# Reading a nanobody interface with a ubiquitin-like domain

The target, a ubiquitin-like domain-containing protein from Bacteroidota: MKKEKITIKVLIENDRIYVDDYNANQKVQVIVNKTLANLNITAEGRELRHEDGEPITDFSKTIEEANIQDGECLRFVKKSTKPDRDKGFA

The starting nanobody: DVQLVESGGGVVQPGGSLRLSCVASGYDGIPFFMGWYRQAPGKEREKVAHITRYGGTRYADSAKGRFTISRDESKNTVYLQMNSLRPEDTAAYYCRAEAGHFGDIYWGQGTLVTVSS

The two are predicted to dock like this:
């Protein structure tokens, strides 16, 4: 049985969020694509980071390979913007 | 309409244990997150723990090692097992559900926990 569905929350500027379920064997790019489409934003100038701030730079890795955990709140913000950390506790 | 009802609060001595329950109703499906916040008098409401609909758990530093969040097999009830309770754990404890793709948030009305001798 393939492991596993997980819930991932993505936080951007102005406390806007997108929450969805993913399979851990999907690429990180899938998280980014769904977030862009559902929040109607572009990727230009944005960096994806773990909740603790560690960068995620290779979107071709699977979610499991990128060590993204169930319930993690990723940040996908422009370089000069800091997301509200309280929204990302999960 | 979504309703969250907490129970299990009470008065307990330091070092004791309590188990809080939160029953969710009126929601079609399982929320992305369910969890617990607390608010002590004069303080801001703070996160305690959450569980995802796939069982992933996260804890605030103040709860790690002492509190455990879990969910029953029906997935409509979430528990917070609180062990080694301290006076500073005294607070109103609120169940929180985060549903929908854009963060629709629902709160229970709270259950009071008092830790005193």
């Amino acid at each position: 049985m393939k492991k596993e569905k997980i819930t991932i929350k993505v936080l951007i500027e102005n406390d806007r969020i997108y929450v969805d379920d993913y399979n851990a064997n999907q690429k990180v790019q899938v998280i980014v694509n769904k977030t862009l489409a559902n929040l109607n934003i572009t990727a230009e100038g944005r960096e994806l980071r773990h909740e603790d701030g560690e960068p995620i730079t290779d979107f071709s890795k699977t979610i499991e390979e990128a060590n993204i955990q169930d319930g993690e709140c990723l940040r996908f913000v422009k370089k000069s913007t800091k997301p509200d950390r309280d929204k990302g506790f999960a | 309409d979504v309703q969250l009802v907490e129970s299990g609060g009470g008065v307990v001595q330091p070092g004791g244990s309590l188990r809080l329950s939160c029953v969710a109703s009126g929601y079609d499906g399982i929320p992305f997150f369910m969890g617990w916040y607390r608010q002590a008098p004069g303080k801001e409401r703070e996160k305690v723990a959450h569980i995802t609909r796939y069982g992933g758990t996260r804890y605030a530093d103040s709860a790690k090692g002492r509190f455990t969040i879990s969910r029953d097999e029906s997935k409509n009830t979430v528990y917070l097992q609180m062990n080694s309770l301290r006076p500073e754990d005294t607070a109103a404890y609120y169940c929180r559900a985060e549903a929908g793709h854009f963060g629709d948030i629902y709160w229970g009305q709270g259950t009071l926990v008092t830790v005193s001798s």

The site spans target strand residues K5 to K9 and I17 to D21, helix residues N38 and L39, and loop residues E51, D70 and G71. In the binder's CDR1, F32 lies against target T7 and V19 to D21, and F33 against T7, K9 and G71. CDR2 and CDR3 supply the other contacts.

Every structure and binding outcome here is computed, not measured. Numbering runs sequentially along each chain, without an antibody scheme. Each variant makes one replacement in the current lead, initially the starting nanobody.

## The strand edge and the D70 loop

If you try H101M in the binder's CDR3, what outcome for binding do you anticipate?

Result: A predicted decline. H101 rests against target Y18 and hydrogen-bonds to the V19 backbone, partly through its own backbone. Methionine, lacking the polar ring, holds no stable contact. The binder shifts, and new contacts with target D86 and F89 apparently fail to compensate.

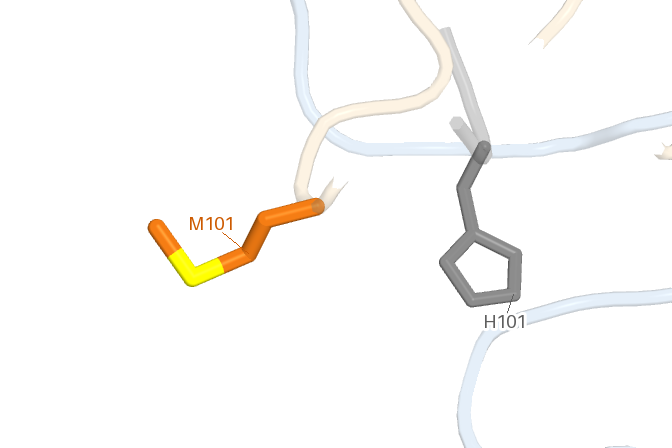
H101M, with no target residue near enough to draw; close-ups show old side chains in gray, new ones in orange and target residues in blue. Only one of the repeated predictions is pictured each time, with dashes for its possible hydrogen bonds; some don't hold up in repeat predictions, and the text doesn't count them.

Does G56Q, in CDR2, help or hurt?

Result: It hurts badly in the prediction. The G56 backbone hydrogen-bonds to target D70, whereas glutamine yields no reliable pose. The turn may need glycine's flexibility or small size.

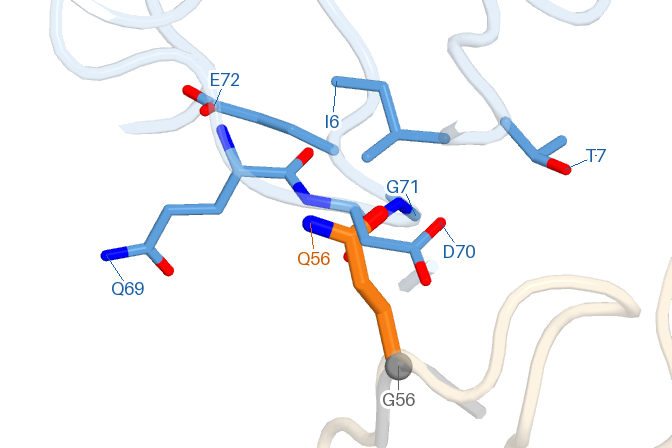
G56Q overlaid on the earlier pose, near target T7, D70 and G71.

Is T52P, also in CDR2, harmful or helpful to the complex?

Result: Harmful, as modelled. T52 touches target T7 and D70 and hydrogen-bonds to D70. Proline has no hydrogen-bond donor and ends up against target E51, while binder Y54 moves toward target L11 and D15.

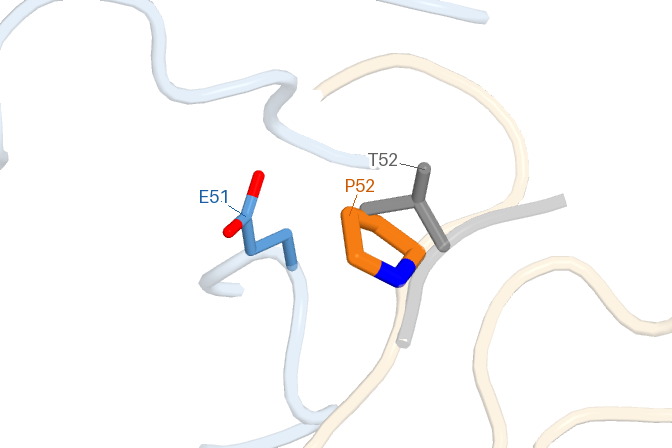
T52P in the new pose, beside target E51.

What would you anticipate from T52V?

Result: A computed decline. Valine keeps threonine's shape but trades its hydroxyl for a methyl. It too leaves target T7 and D70 for E51, suggesting that shape alone cannot hold this position.

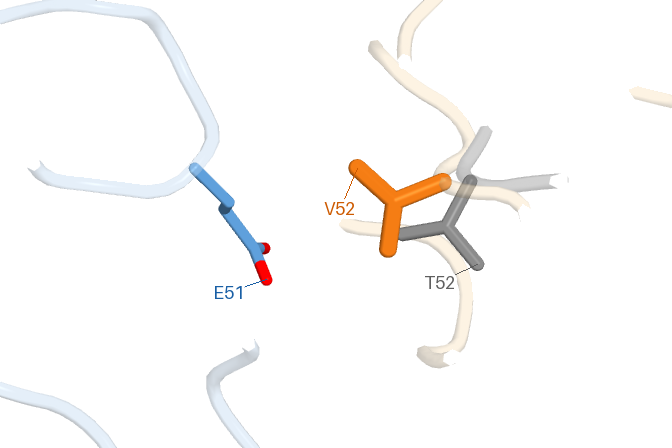
T52V in the new pose, beside target E51.

## The CDR3 tip and the contact with D21

Does G103T, in CDR3, help or hurt?

Result: It is predicted to hurt. G103 only grazes target I17, while threonine brushes S80 and D84 in a different pose. Such faint contacts do not explain the loss, though a branched residue may restrict the loop.

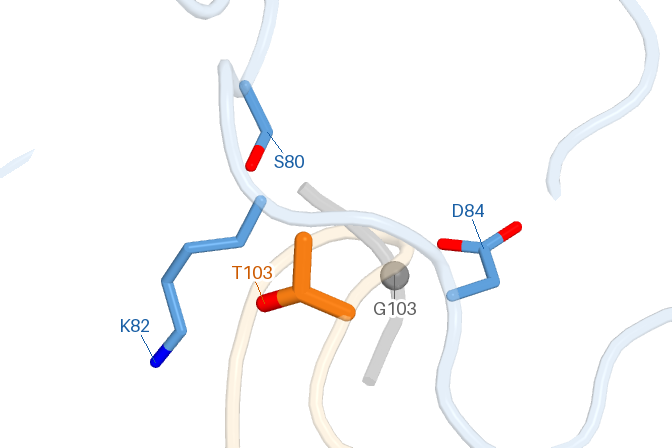
G103T in the new pose, near target S80, K82 and D84.

Is R53L, in CDR2, harmful or helpful?

Result: Harmful, by prediction. R53 forms a salt bridge with target D21. Leucine has no charge to offer the acid and finds no lasting partner as the binder shifts.

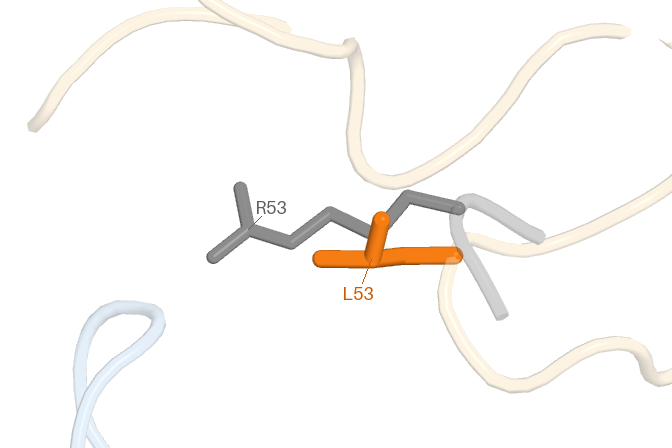
R53L in the new pose, with no target residue near enough to draw.

If you try F102W in CDR3, what do you expect?

Result: Essentially no predicted change, so the current lead stays. F102 nestles against target Y18, N38 and L39. The larger tryptophan keeps only L39, but the shifted pose brings binder H101 against target D20, perhaps offsetting the loss.

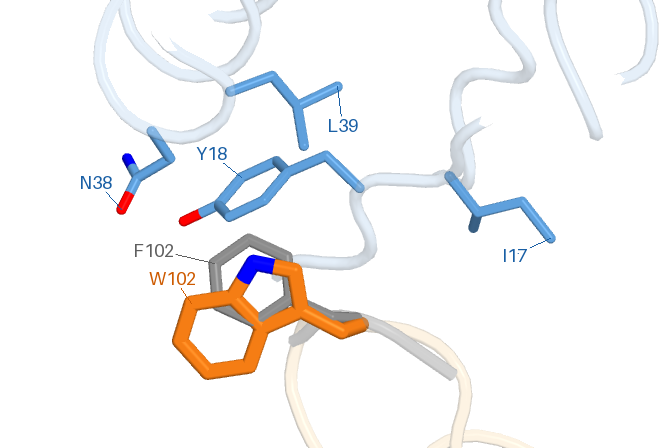
F102W among target I17, Y18, N38 and L39.

Does R53Y help or hurt?

Result: It hurts modelled binding. Tyrosine hydrogen-bonds to target D15 in a shifted pose, giving up the salt bridge to D21. A neutral donor seems a poor substitute for the charge.

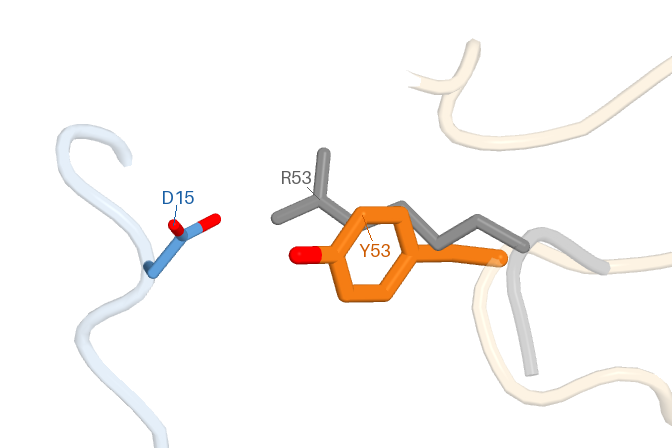
R53Y in the new pose, beside target D15.

Is R53P harmful or helpful?

Result: Very harmful in the prediction, with no dependable pose. Proline removes the charge that pairs with target D21 and also constrains the backbone, which may explain why it fares worse than leucine or tyrosine.

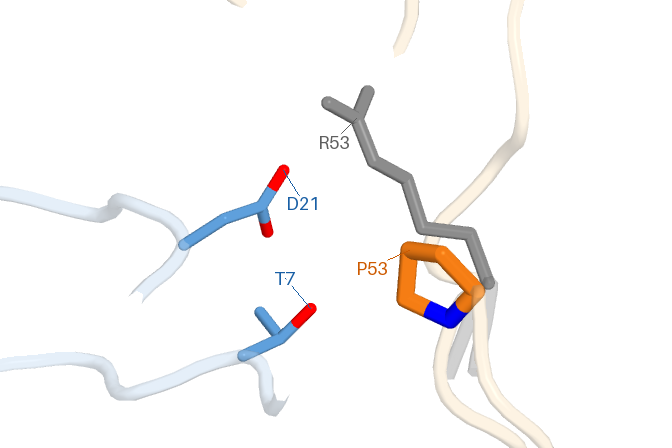
R53P overlaid on the earlier pose, near target T7 and D21.

## Charged pairs and the strand edge

What outcome would you anticipate for E98R, in CDR3?

Result: A steep predicted decline. E98 forms a salt bridge with target K9; with arginine, the model settles on no credible pose. Binder R96 already lies near K9, so another positive charge probably adds repulsion.

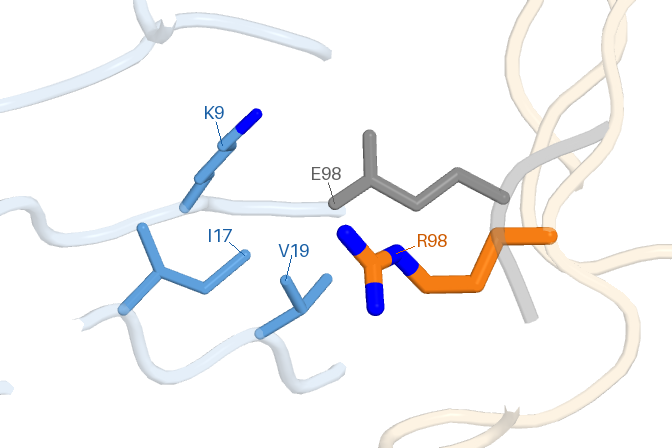
E98R overlaid on the earlier pose, near target K9, I17 and V19.

Does R58K, in CDR2, help or hurt?

Result: It helps predicted binding, and this variant becomes the current lead. Lysine keeps arginine's salt bridge with target E51, while the pose adjusts and binder H101 gains contact with target D20. The smaller charged group may seat the binder better. That D20 contact also appears with F102W, however, so it does not guarantee a gain.

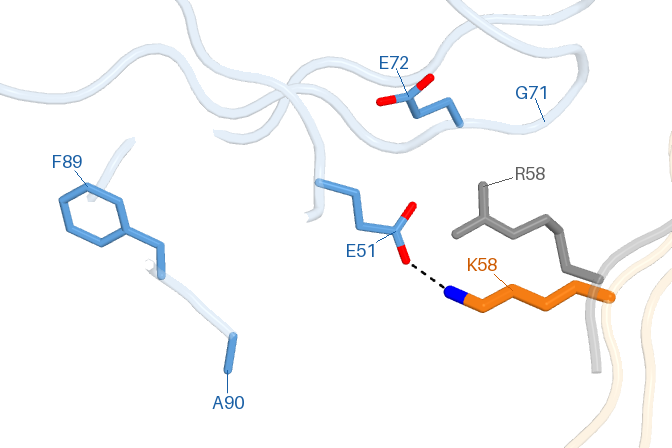
R58K beside target E51, G71 and E72.

With K58 in place, is H101G harmful or helpful?

Result: Severely harmful, as computed. Histidine's contacts with target Y18, V19 and D20 vanish, and glycine merely skims E13 in another pose. Both glycine and methionine could in principle make the backbone hydrogen bond, so the histidine ring probably holds the loop in position for it.

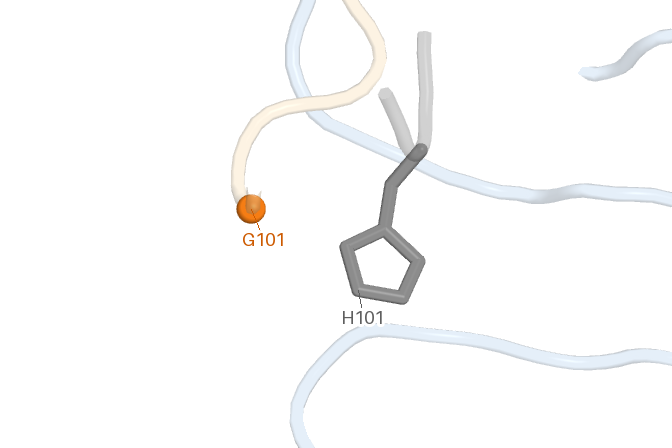
H101G in the new pose, with no target residue near enough to draw.

## CDR2 and the surface around K5 to K9

If you try T52K, what do you anticipate?

Result: A large predicted decline. Lysine replaces threonine's hydrogen bond to target D70 with a salt bridge and reaches the target's K5 backbone. But the binder shifts: its F33 loses target K9 and G71, and its G56 loses D70. The long side chain seems to gain its own contacts at its neighbours' expense.

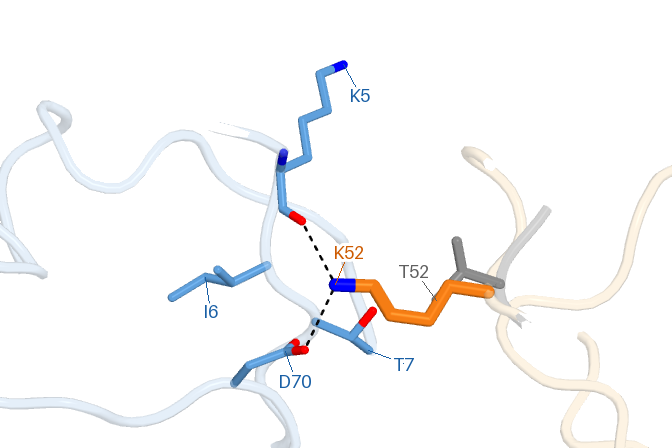
T52K in the new pose, near target K5, I6, T7 and D70.

Does T52N help or hurt?

Result: It hurts greatly in the model. Asparagine hydrogen-bonds to target E51 instead of D70. Binder Y54 loses target I6, G56 loses D70, and K58 loses its salt bridge. Together, the replacements at 52 suggest that both threonine's compact shape and its hydroxyl matter.

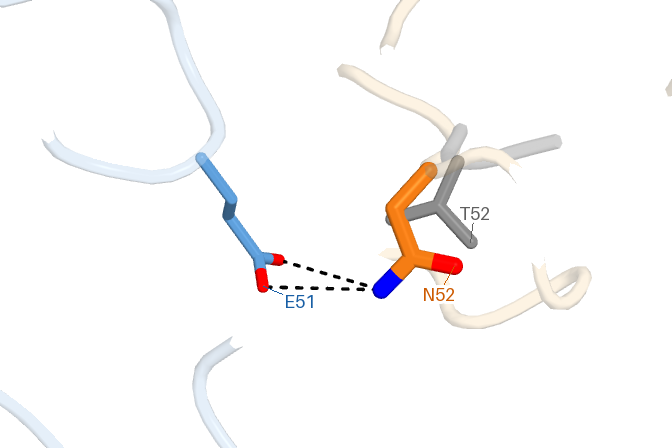
T52N in the new pose, beside target E51.

Is Y54M, in CDR2, harmful or helpful?

Result: Strongly harmful to predicted binding. Y54 lies against target K5, I6 and D21 and hydrogen-bonds to D21. Methionine, with neither ring nor hydroxyl, moves to target C73. Binder K58 also parts from target E51, and H101 from D20, suggesting that tyrosine steadies the whole pose.

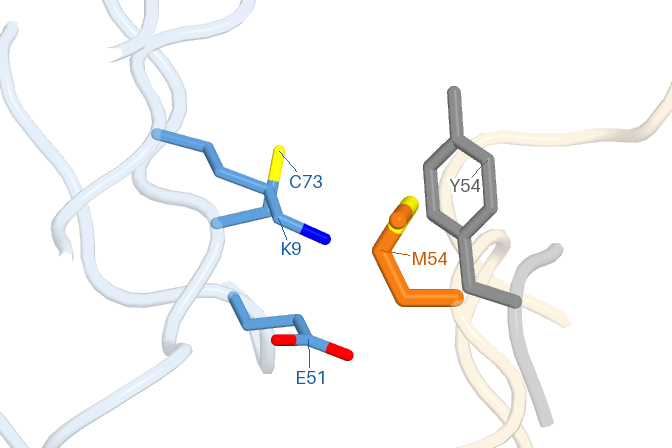
Y54M in the new pose, near target K9, E51 and C73.

What would you anticipate from E98I?

Result: A predicted improvement, and this variant becomes the current lead. Isoleucine gives up the salt bridge to target K9 and only lightly touches K9 and V19. Meanwhile, binder F33 gains contact with target V19, and R53 nestles closer against D21. A neutral, nonpolar residue may let its neighbours fit better. The bridge is thus dispensable in the model, so the trouble with E98R more likely comes from arginine's charge or length.

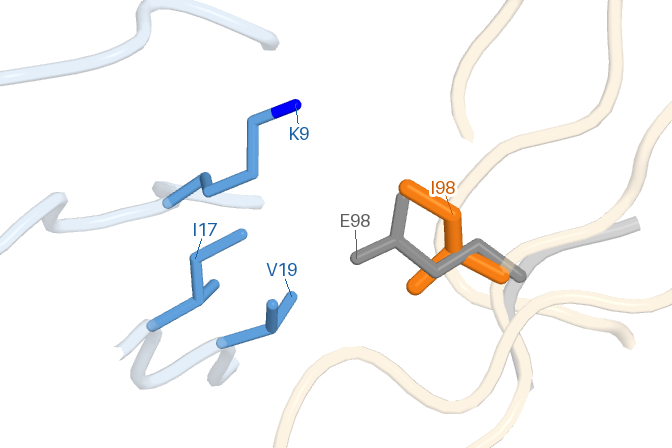
E98I near target K9, I17 and V19.

## What the target wants from a binder

The best design carries R58K and E98I and is predicted to bind far better than the start, with a confidently modelled interface: DVQLVESGGGVVQPGGSLRLSCVASGYDGIPFFMGWYRQAPGKEREKVAHITRYGGTKYADSAKGRFTISRDESKNTVYLQMNSLRPEDTAAYYCRAIAGHFGDIYWGQGTLVTVSS

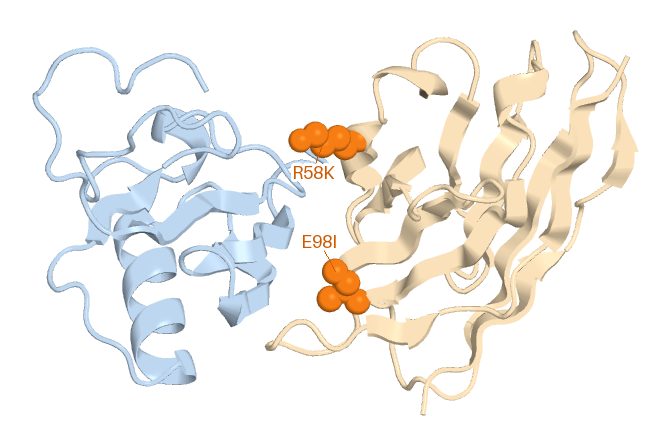
The final complex, with the target pale blue, the binder pale orange and the changed side chains as orange spheres.

In CDR2, the predictions favor threonine at 52 and glycine at 56 for hydrogen bonds to target D70. They favor arginine at 53 and tyrosine at 54 around target D21, and lysine over arginine at 58, opposite target E51.

In CDR3, they favor histidine at 101 along the target's V19 backbone and glycine at 103. An aromatic residue suits 102, beside target L39, with tryptophan offering no advantage over phenylalanine. At 98, near target K9 and V19, nonpolar isoleucine is preferred to either charged residue tried. CDR1's F32 and F33 cover the strands around target T7 and V19, though neither is tested by replacement.

The predictions argue against proline at 52 or 53, loss of the charge at 53, arginine at 98, and loss of the rings at 54 and 101. They also warn against counting on a new salt bridge or hydrogen bond when making it pulls neighbouring residues off their partners.